The target is an alkylhydroperoxidase from Hyphomicrobiales, or possibly one domain of it: MYADDYDVTIKDIQSTMGGVPSFVKQFPKAGLPGAWAEVKAIELSDKTALPPKVKSLISLAVAAQIPCNYCIWSDTRDAKRAGATEEEIQEAVAMSALTRHWSTIFNGMQVDFATFKKEMGGQ

The starting design is a minibinder of 63 residues: SNMSPEEAARLKRRLIAAADEVDDDPGGPDAPRLRREIRRIVRELDAYFGTRSLRLRYAAYYQ

The predicted pose of the binder on its target:
Amino acid sequence: MYADDYDVTIKDIQSTMGGVPSFVKQFPKAGLPGAWAEVKAIELSDKTALPPKVKSLISLAVAAQIPCNYCIWSDTRDAKRAGATEEEIQEAVAMSALTRHWSTIFNGMQVDFATFKKEMGGQ
Amino acid sequence: SNMSPEEAARLKRRLIAAADEVDDDPGGPDAPRLRREIRRIVRELDAYFGTRSLRLRYAAYYQ
């Protein structure tokens, strides 16, 4: 049973975030310990290969595509606090837009993938 | 190291508030004091959690 895991998780969130946001209490209880563990291991950890600034800019680029207003606000704030400049934030969003633009073009014009790989990779 | 979880939560709330205040007025007269406070809290919380996570996540305040 995960009852003790849930209570431990709530205390850890409180210590880590400064409080327990209401959306945490709306999350399915059975899944919260696992979800929080993933946030700690990937987003919050200093043991990951990517530093926080890079992680936040990647998350921002993804959030812009979804779109997710909660994520955009949070990722922008996190990126800036980790040292990202306004220009870097703009470029992360621009990379997201560029990827979408070319995806639409390539798929919309039905570009042959084998030909694309040959021409872009030089064989 | 003698900090309780409740004290850690309180320090985290203060960290967020101080960072918000600096972000709202980065060149203001209180900003140097607030940045020093941010750095102190970051050290205390990272020591409590046994990580360097906040040091990296709050790098903007270490000029």

The site on the target includes a helical stretch from Lys11 to Met17 followed by Gly18 in a loop, a patch formed by Leu44, Asp46 and Pro52, and a region running from Arg77 to Gly83. The binder's first helix lies against Gln14 to Gly18 and forms salt bridges with Arg77 and Arg81. Its second helix touches Ser15 and Thr16, while its third runs past the Leu44 patch and makes backbone hydrogen bonds with Arg81 and Ala82.

All complexes here are computed models, and every binding outcome is a prediction drawn from them. Each design is built on, and compared with, the best one so far, called the template. Replaced residues always belong to the binder, and the residues they touch belong to the target.

We begin with Ala8 to Leu and Ala60 to Leu. Ala8, in the first helix, grazes Ser15; Ala60, in the third, rests on Arg81 and bonds with it backbone to backbone. Predicted binding is greatly reduced. The model no longer places the binder reliably, perhaps because a leucine crowds a close approach, though we cannot say which.

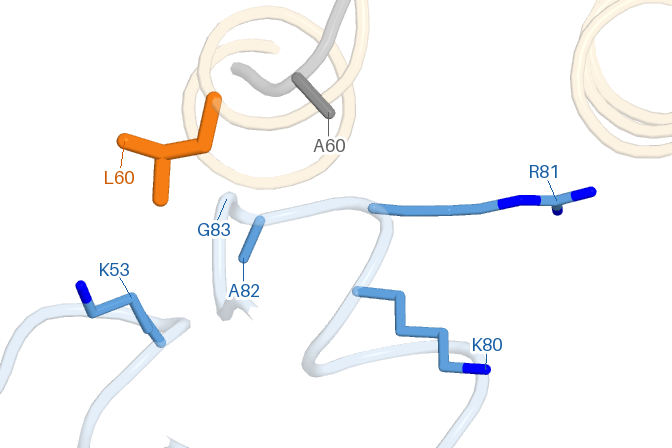
Ala60 to Leu, laid onto the earlier pose near target Lys80, Arg81 and Ala82, with the old side chain gray, the new one orange and the target blue. These views use one predicted model apiece and draw its polar contacts as dashes; some don't hold up in repeat predictions, and the text doesn't count them.

The next design pairs Pro5 to Val with Leu11 to Lys, both in the first helix. Pro5 only brushes Ser15, and Leu11 has no lasting contact. It scores above the template and takes its place. Val5 packs against the target's Lys11 and Gln14, while the new lysine makes no steady contact. On the binder, Tyr58 gains a hydrogen bond to Arg81 as Tyr61 loses one, and Asp23 loses its salt bridge. Valine's packing is a plausible cause, although this pair alone cannot establish it.

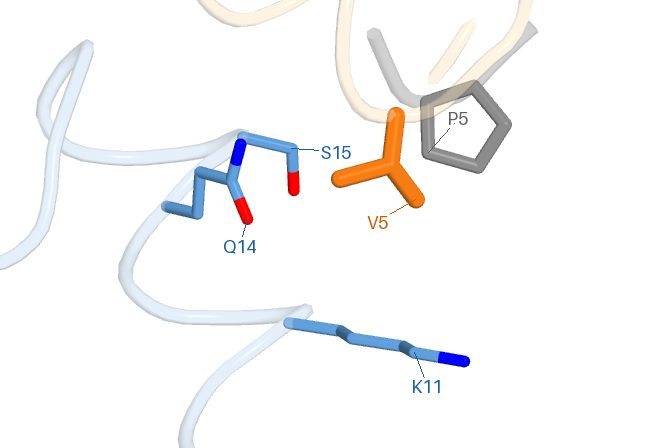
Pro5 to Val, with target Lys11, Gln14 and Ser15.

Now consider Ala9 to Arg, where the first helix sits against Gln14 and Gly18. Predicted binding is sharply reduced, and no dependable pose emerges. Glycine lets a partner helix come very close, so there is probably too little room for arginine.

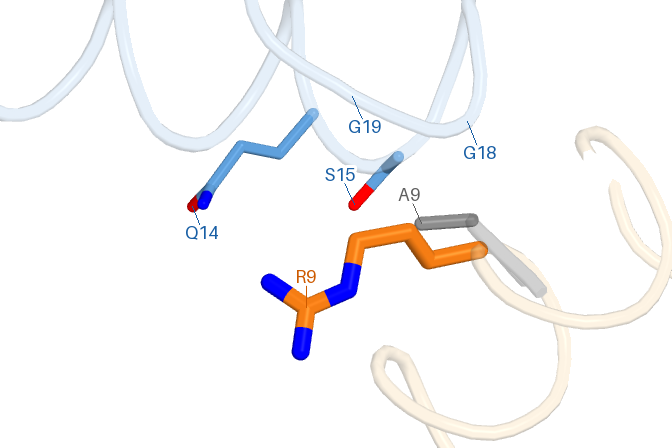
Ala9 to Arg, with target Gln14, Ser15, Gly18 and Gly19.

In the second helix, Phe49 to His changes a ring that lies on Ser15 and Thr16. Predicted binding is improved, and this becomes the template. Histidine keeps both contacts; the binder's Tyr48 now packs on Ser15, and its Arg52 and Leu56 on Asp46. A smaller, more polar ring may suit these two hydroxyl-bearing residues and let its neighbours settle closer.

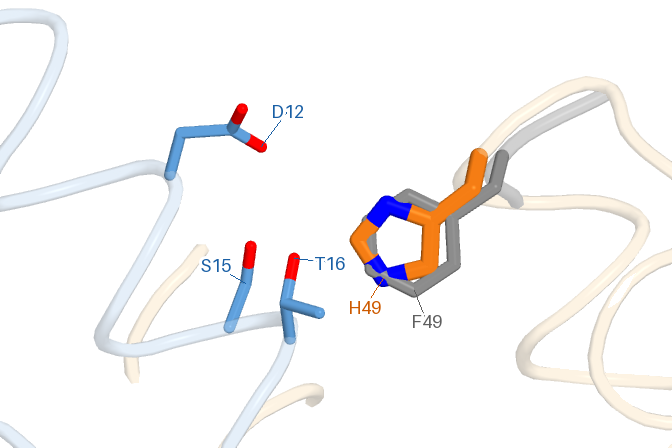
Phe49 to His, with target Asp12, Ser15 and Thr16.

Ile16 to Met alters a first-helix residue that only skims Met17, Arg77 and Arg81. Predicted binding is essentially unchanged, so isoleucine stays. Methionine makes the same marginal contacts despite its greater flexibility.

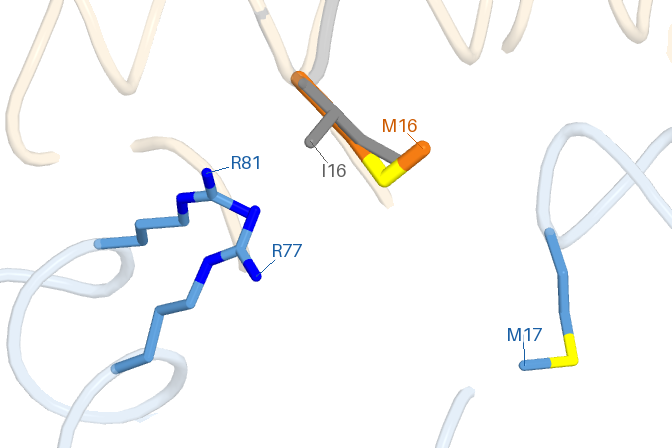
Ile16 to Met, with target Met17, Arg77 and Arg81.

Lys12 to Arg comes together with Arg52 to Asn. Lys12, in the first helix, hydrogen-bonds to the backbone of Thr16 and packs on Met17 and Gly18. Arg52, in the third, lies against Asp46 and bonds to it through its own backbone. The design scores level with the template and is set aside. Arg12 adds some packing on Thr16, and Asn52 keeps both contacts, since a backbone bond needs no particular side chain.

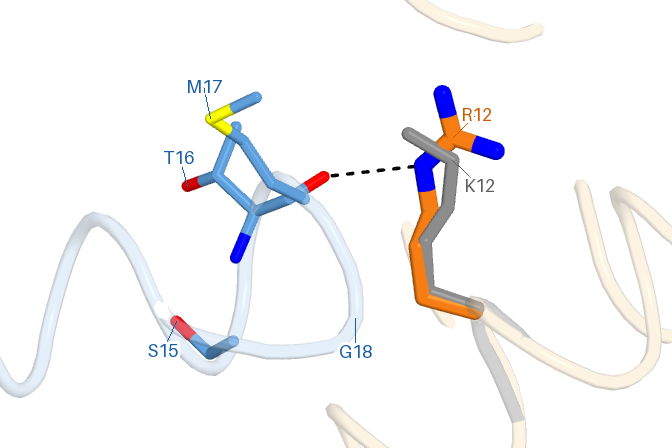
Lys12 to Arg, with target Ser15, Thr16, Met17 and Gly18.

Ala60 to Gln returns to the third-helix residue that packs and bonds against Arg81. Predicted binding holds steady, and alanine is retained. Glutamine preserves both interactions, so this position can accept at least one larger side chain.

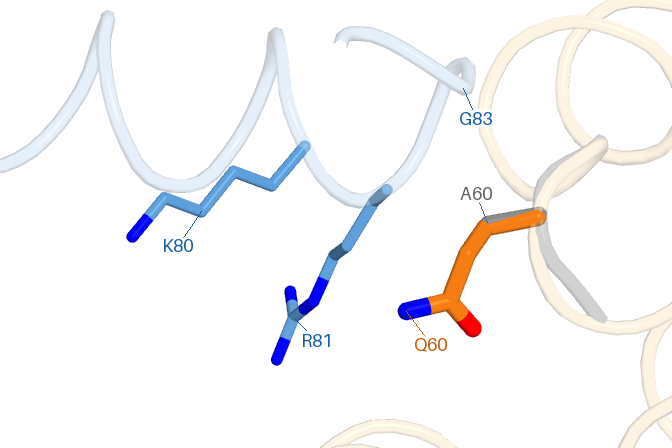
Ala60 to Gln, with target Lys80, Arg81 and Gly83.

Another design combines Glu6 to Ile, in the first helix, with Thr51 to Val, in a loop. The old residues lightly touch Gln14 and Asp46, respectively. It scores below the template. Both new side chains remain peripheral, and the binder's Arg57 loses its packing on Leu44. Nonpolar groups at a polar rim may gain little, but the contacts do not reveal which replacement is responsible.

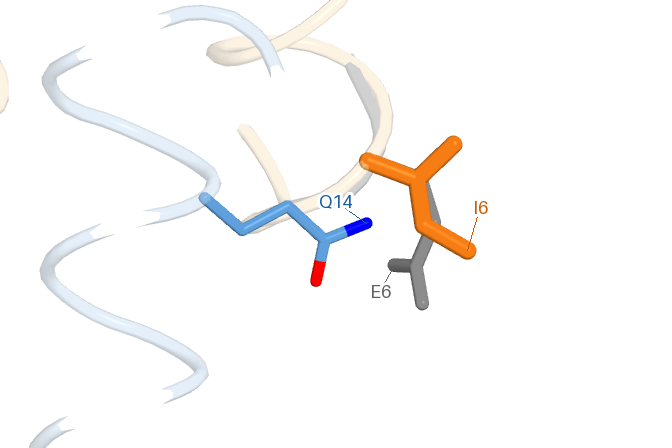
Glu6 to Ile, with target Gln14.

Val5 to Pro puts the original residue back where valine packs on the target's Lys11 and Gln14. The design scores far below the template. Proline again just grazes Ser15. The binder's Asp23 and Tyr61 regain their bonds to Arg81, but its Tyr48, Leu56 and Arg57 lose packing on Ser15, Asp46 and Leu44. This single reversal shows that valine matters, probably by seating the whole binder more favorably.

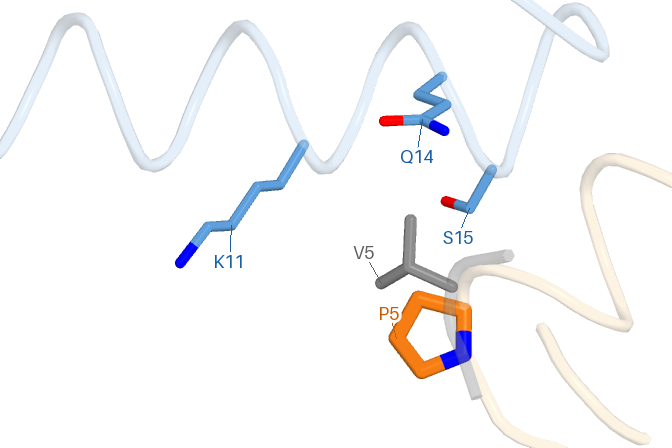
Val5 to Pro, with target Lys11, Gln14 and Ser15.

In the third helix we take Leu56 to Phe with Arg57 to Ile. Leu56 packs on Asp46 and Pro52; Arg57 packs on Leu44 and Pro52 and shares a backbone bond with Ala82. Predicted binding is reduced. Ile57 keeps those contacts, but Phe56 leaves Asp46, whose hydrogen bond with the binder's Arg52 gives way to one with Ser53. The ring may fit poorly, though either replacement could be responsible.

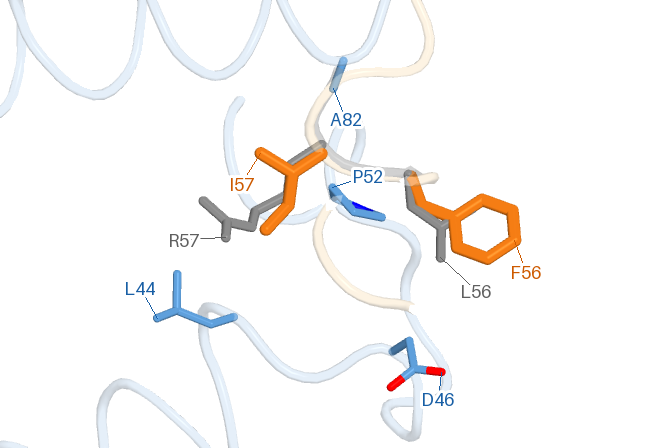
Arg57 to Ile and Leu56 to Phe, with target Leu44, Asp46, Pro52 and Ala82.

Lys12 to Arg is now made alone, at the residue that meets Thr16, Met17 and Gly18. Predicted binding is about the same, and the template stands. Arginine keeps the hydrogen bond and again adds packing on Thr16, a reminder that an extra contact need not bring a benefit.

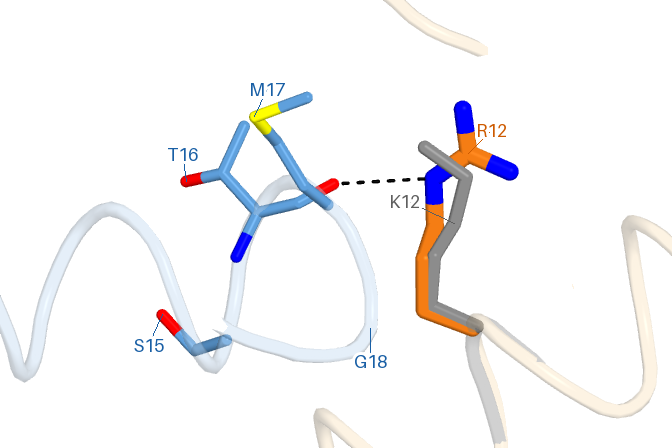
Lys12 to Arg, with target Ser15, Thr16, Met17 and Gly18.

Arg57 to Leu changes only the residue spanning Leu44, Pro52 and Ala82. This design falls below the template. Leucine keeps Pro52 and the backbone bond but loses Leu44. Arginine's long chain may cover this patch better, although the earlier isoleucine reached Leu44, so length is not the whole explanation.

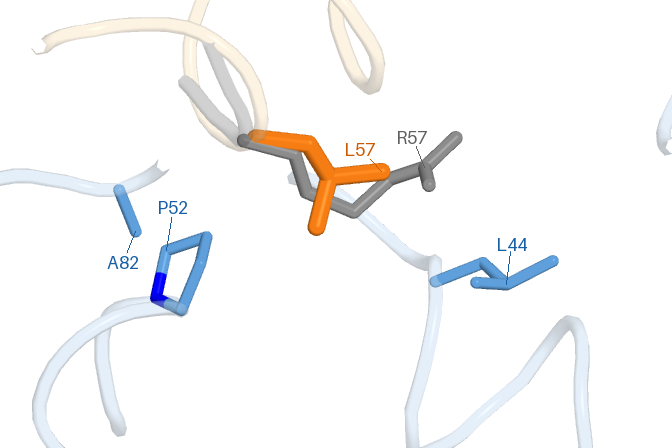
Arg57 to Leu, with target Leu44, Pro52 and Ala82.

Arg13 to Gly removes a first-helix side chain that lies on Gly18 and hydrogen-bonds to its backbone. Predicted binding is reduced. The bond disappears and only a faint contact remains. That loss probably matters, and glycine may also loosen the helix.

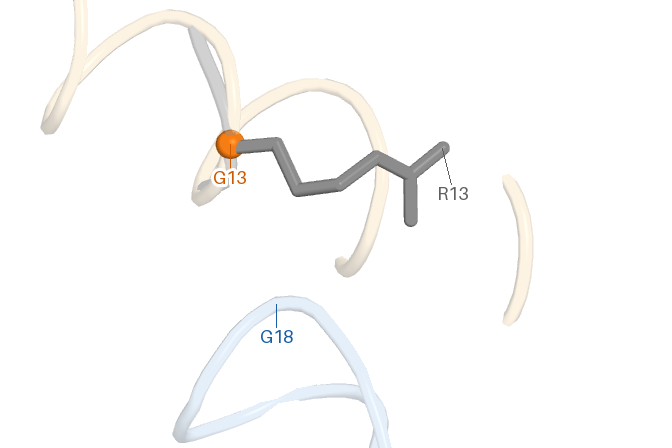
Arg13 to Gly, with target Gly18.

Next come Lys12 to Met and Arg52 to Asn. Again, Lys12 bonds to Thr16 and packs on Met17 and Gly18, while Arg52 contacts Asp46. Predicted binding is improved, and both replacements enter the template. Met12 gives up the hydrogen bond but keeps the packing, and Asn52 preserves the contacts with Asp46. Methionine may lie against Met17 without the cost of partly burying a charge. Asn52 brought no gain alongside Arg12, which points toward Met12, but methionine is never tested alone.

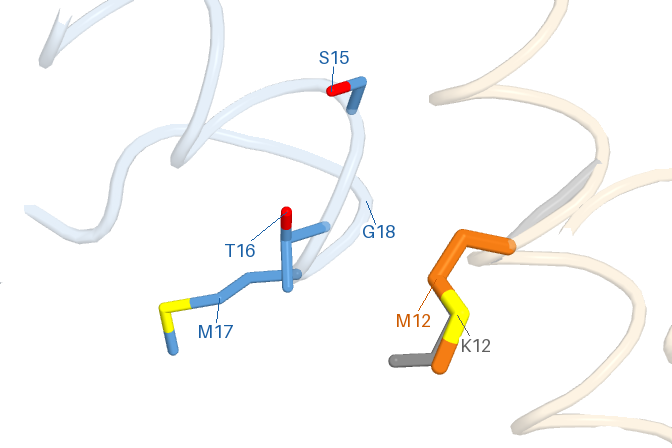
Lys12 to Met, with target Ser15, Thr16, Met17 and Gly18.

His49 to Arg is paired with Arg57 to Gln. His49 rests on Ser15 and Thr16, and Arg57 on Leu44 and Pro52. The result scores far below the template. The new residues hydrogen-bond to the backbones of Thr16 and Leu44, respectively, but lose packing on Ser15 and Leu44. The binder's Tyr48, Asn52 and Leu56 also lose packing, while its Asp23 and Ser53 gain polar contacts. The added bonds apparently cannot compensate for a looser fit.

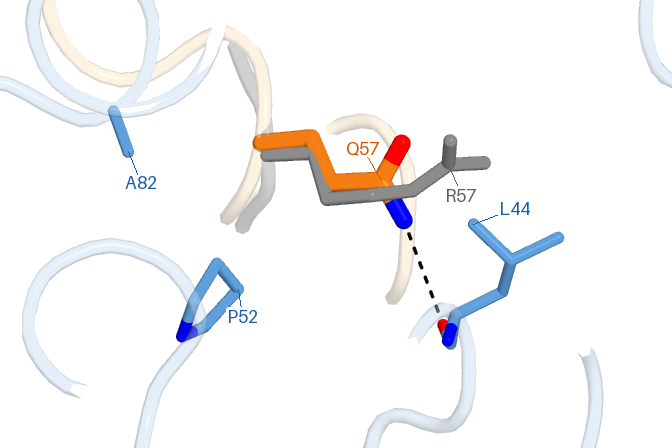
Arg57 to Gln, with target Leu44, Pro52 and Ala82.

Ala59 to Ser adds a hydroxyl to a third-helix residue that packs on Ala82 and shares a backbone bond with Arg81. Predicted binding is little changed, so alanine remains. Serine keeps that bond and trades the packing for a hydrogen bond to the backbone of Ala82, seemingly an even exchange.

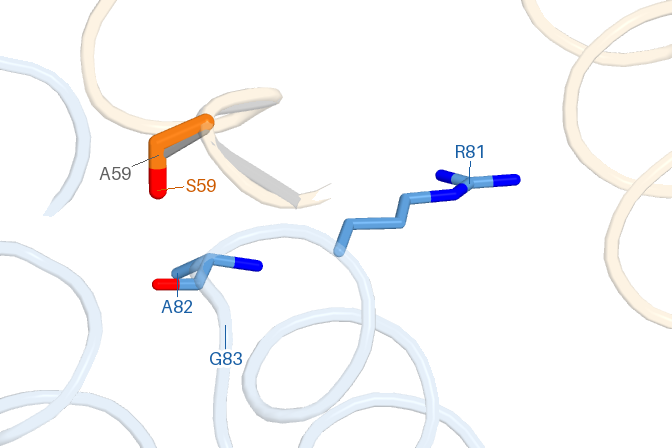
Ala59 to Ser, with target Arg81, Ala82 and Gly83.

The best design carries Pro5 to Val, Leu11 to Lys, Lys12 to Met, Phe49 to His and Arg52 to Asn. Its predicted binding is greatly improved over the start, and its interface is modelled with confidence.

Its sequence is: SNMSVEEAARKMRRLIAAADEVDDDPGGPDAPRLRREIRRIVRELDAYHGTNSLRLRYAAYYQ

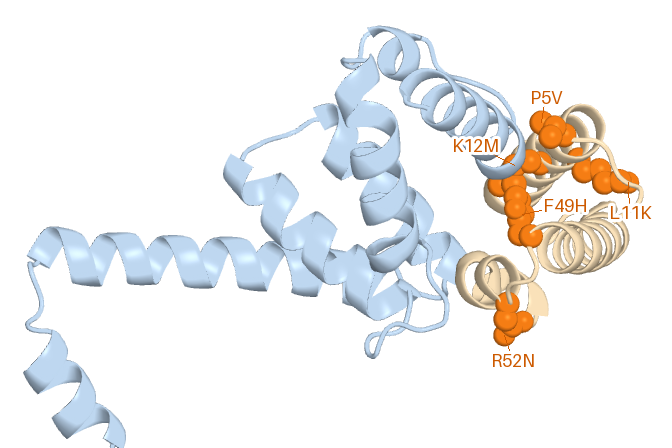
The final complex, with the target pale blue, the binder pale orange and the side chains that differ from the start as orange spheres.

For this target, the predictions favor close packing along the stretch from Lys11 to Gly18. On the binder, that means valine at 5, a small residue at 9 and perhaps 8, probably an uncharged flexible chain at 12, arginine at 13 to bond with Gly18, and histidine at 49 against Ser15 and Thr16. The patch around Leu44 and Pro52 is best served, among the variants tried, by the binder's Leu56 and Arg57. The target's Arg81 is held by a salt bridge from Asp20 and by binder residues 58 to 61, where 59 and 60 bond through their backbones and tolerate serine and glutamine, respectively.

The predictions argue against proline at 5, bulk at 9, glycine at 13 and leucine at 57. They also suggest caution with nonpolar replacements at the rim, and with new hydrogen bonds that come at the expense of packing across the interface.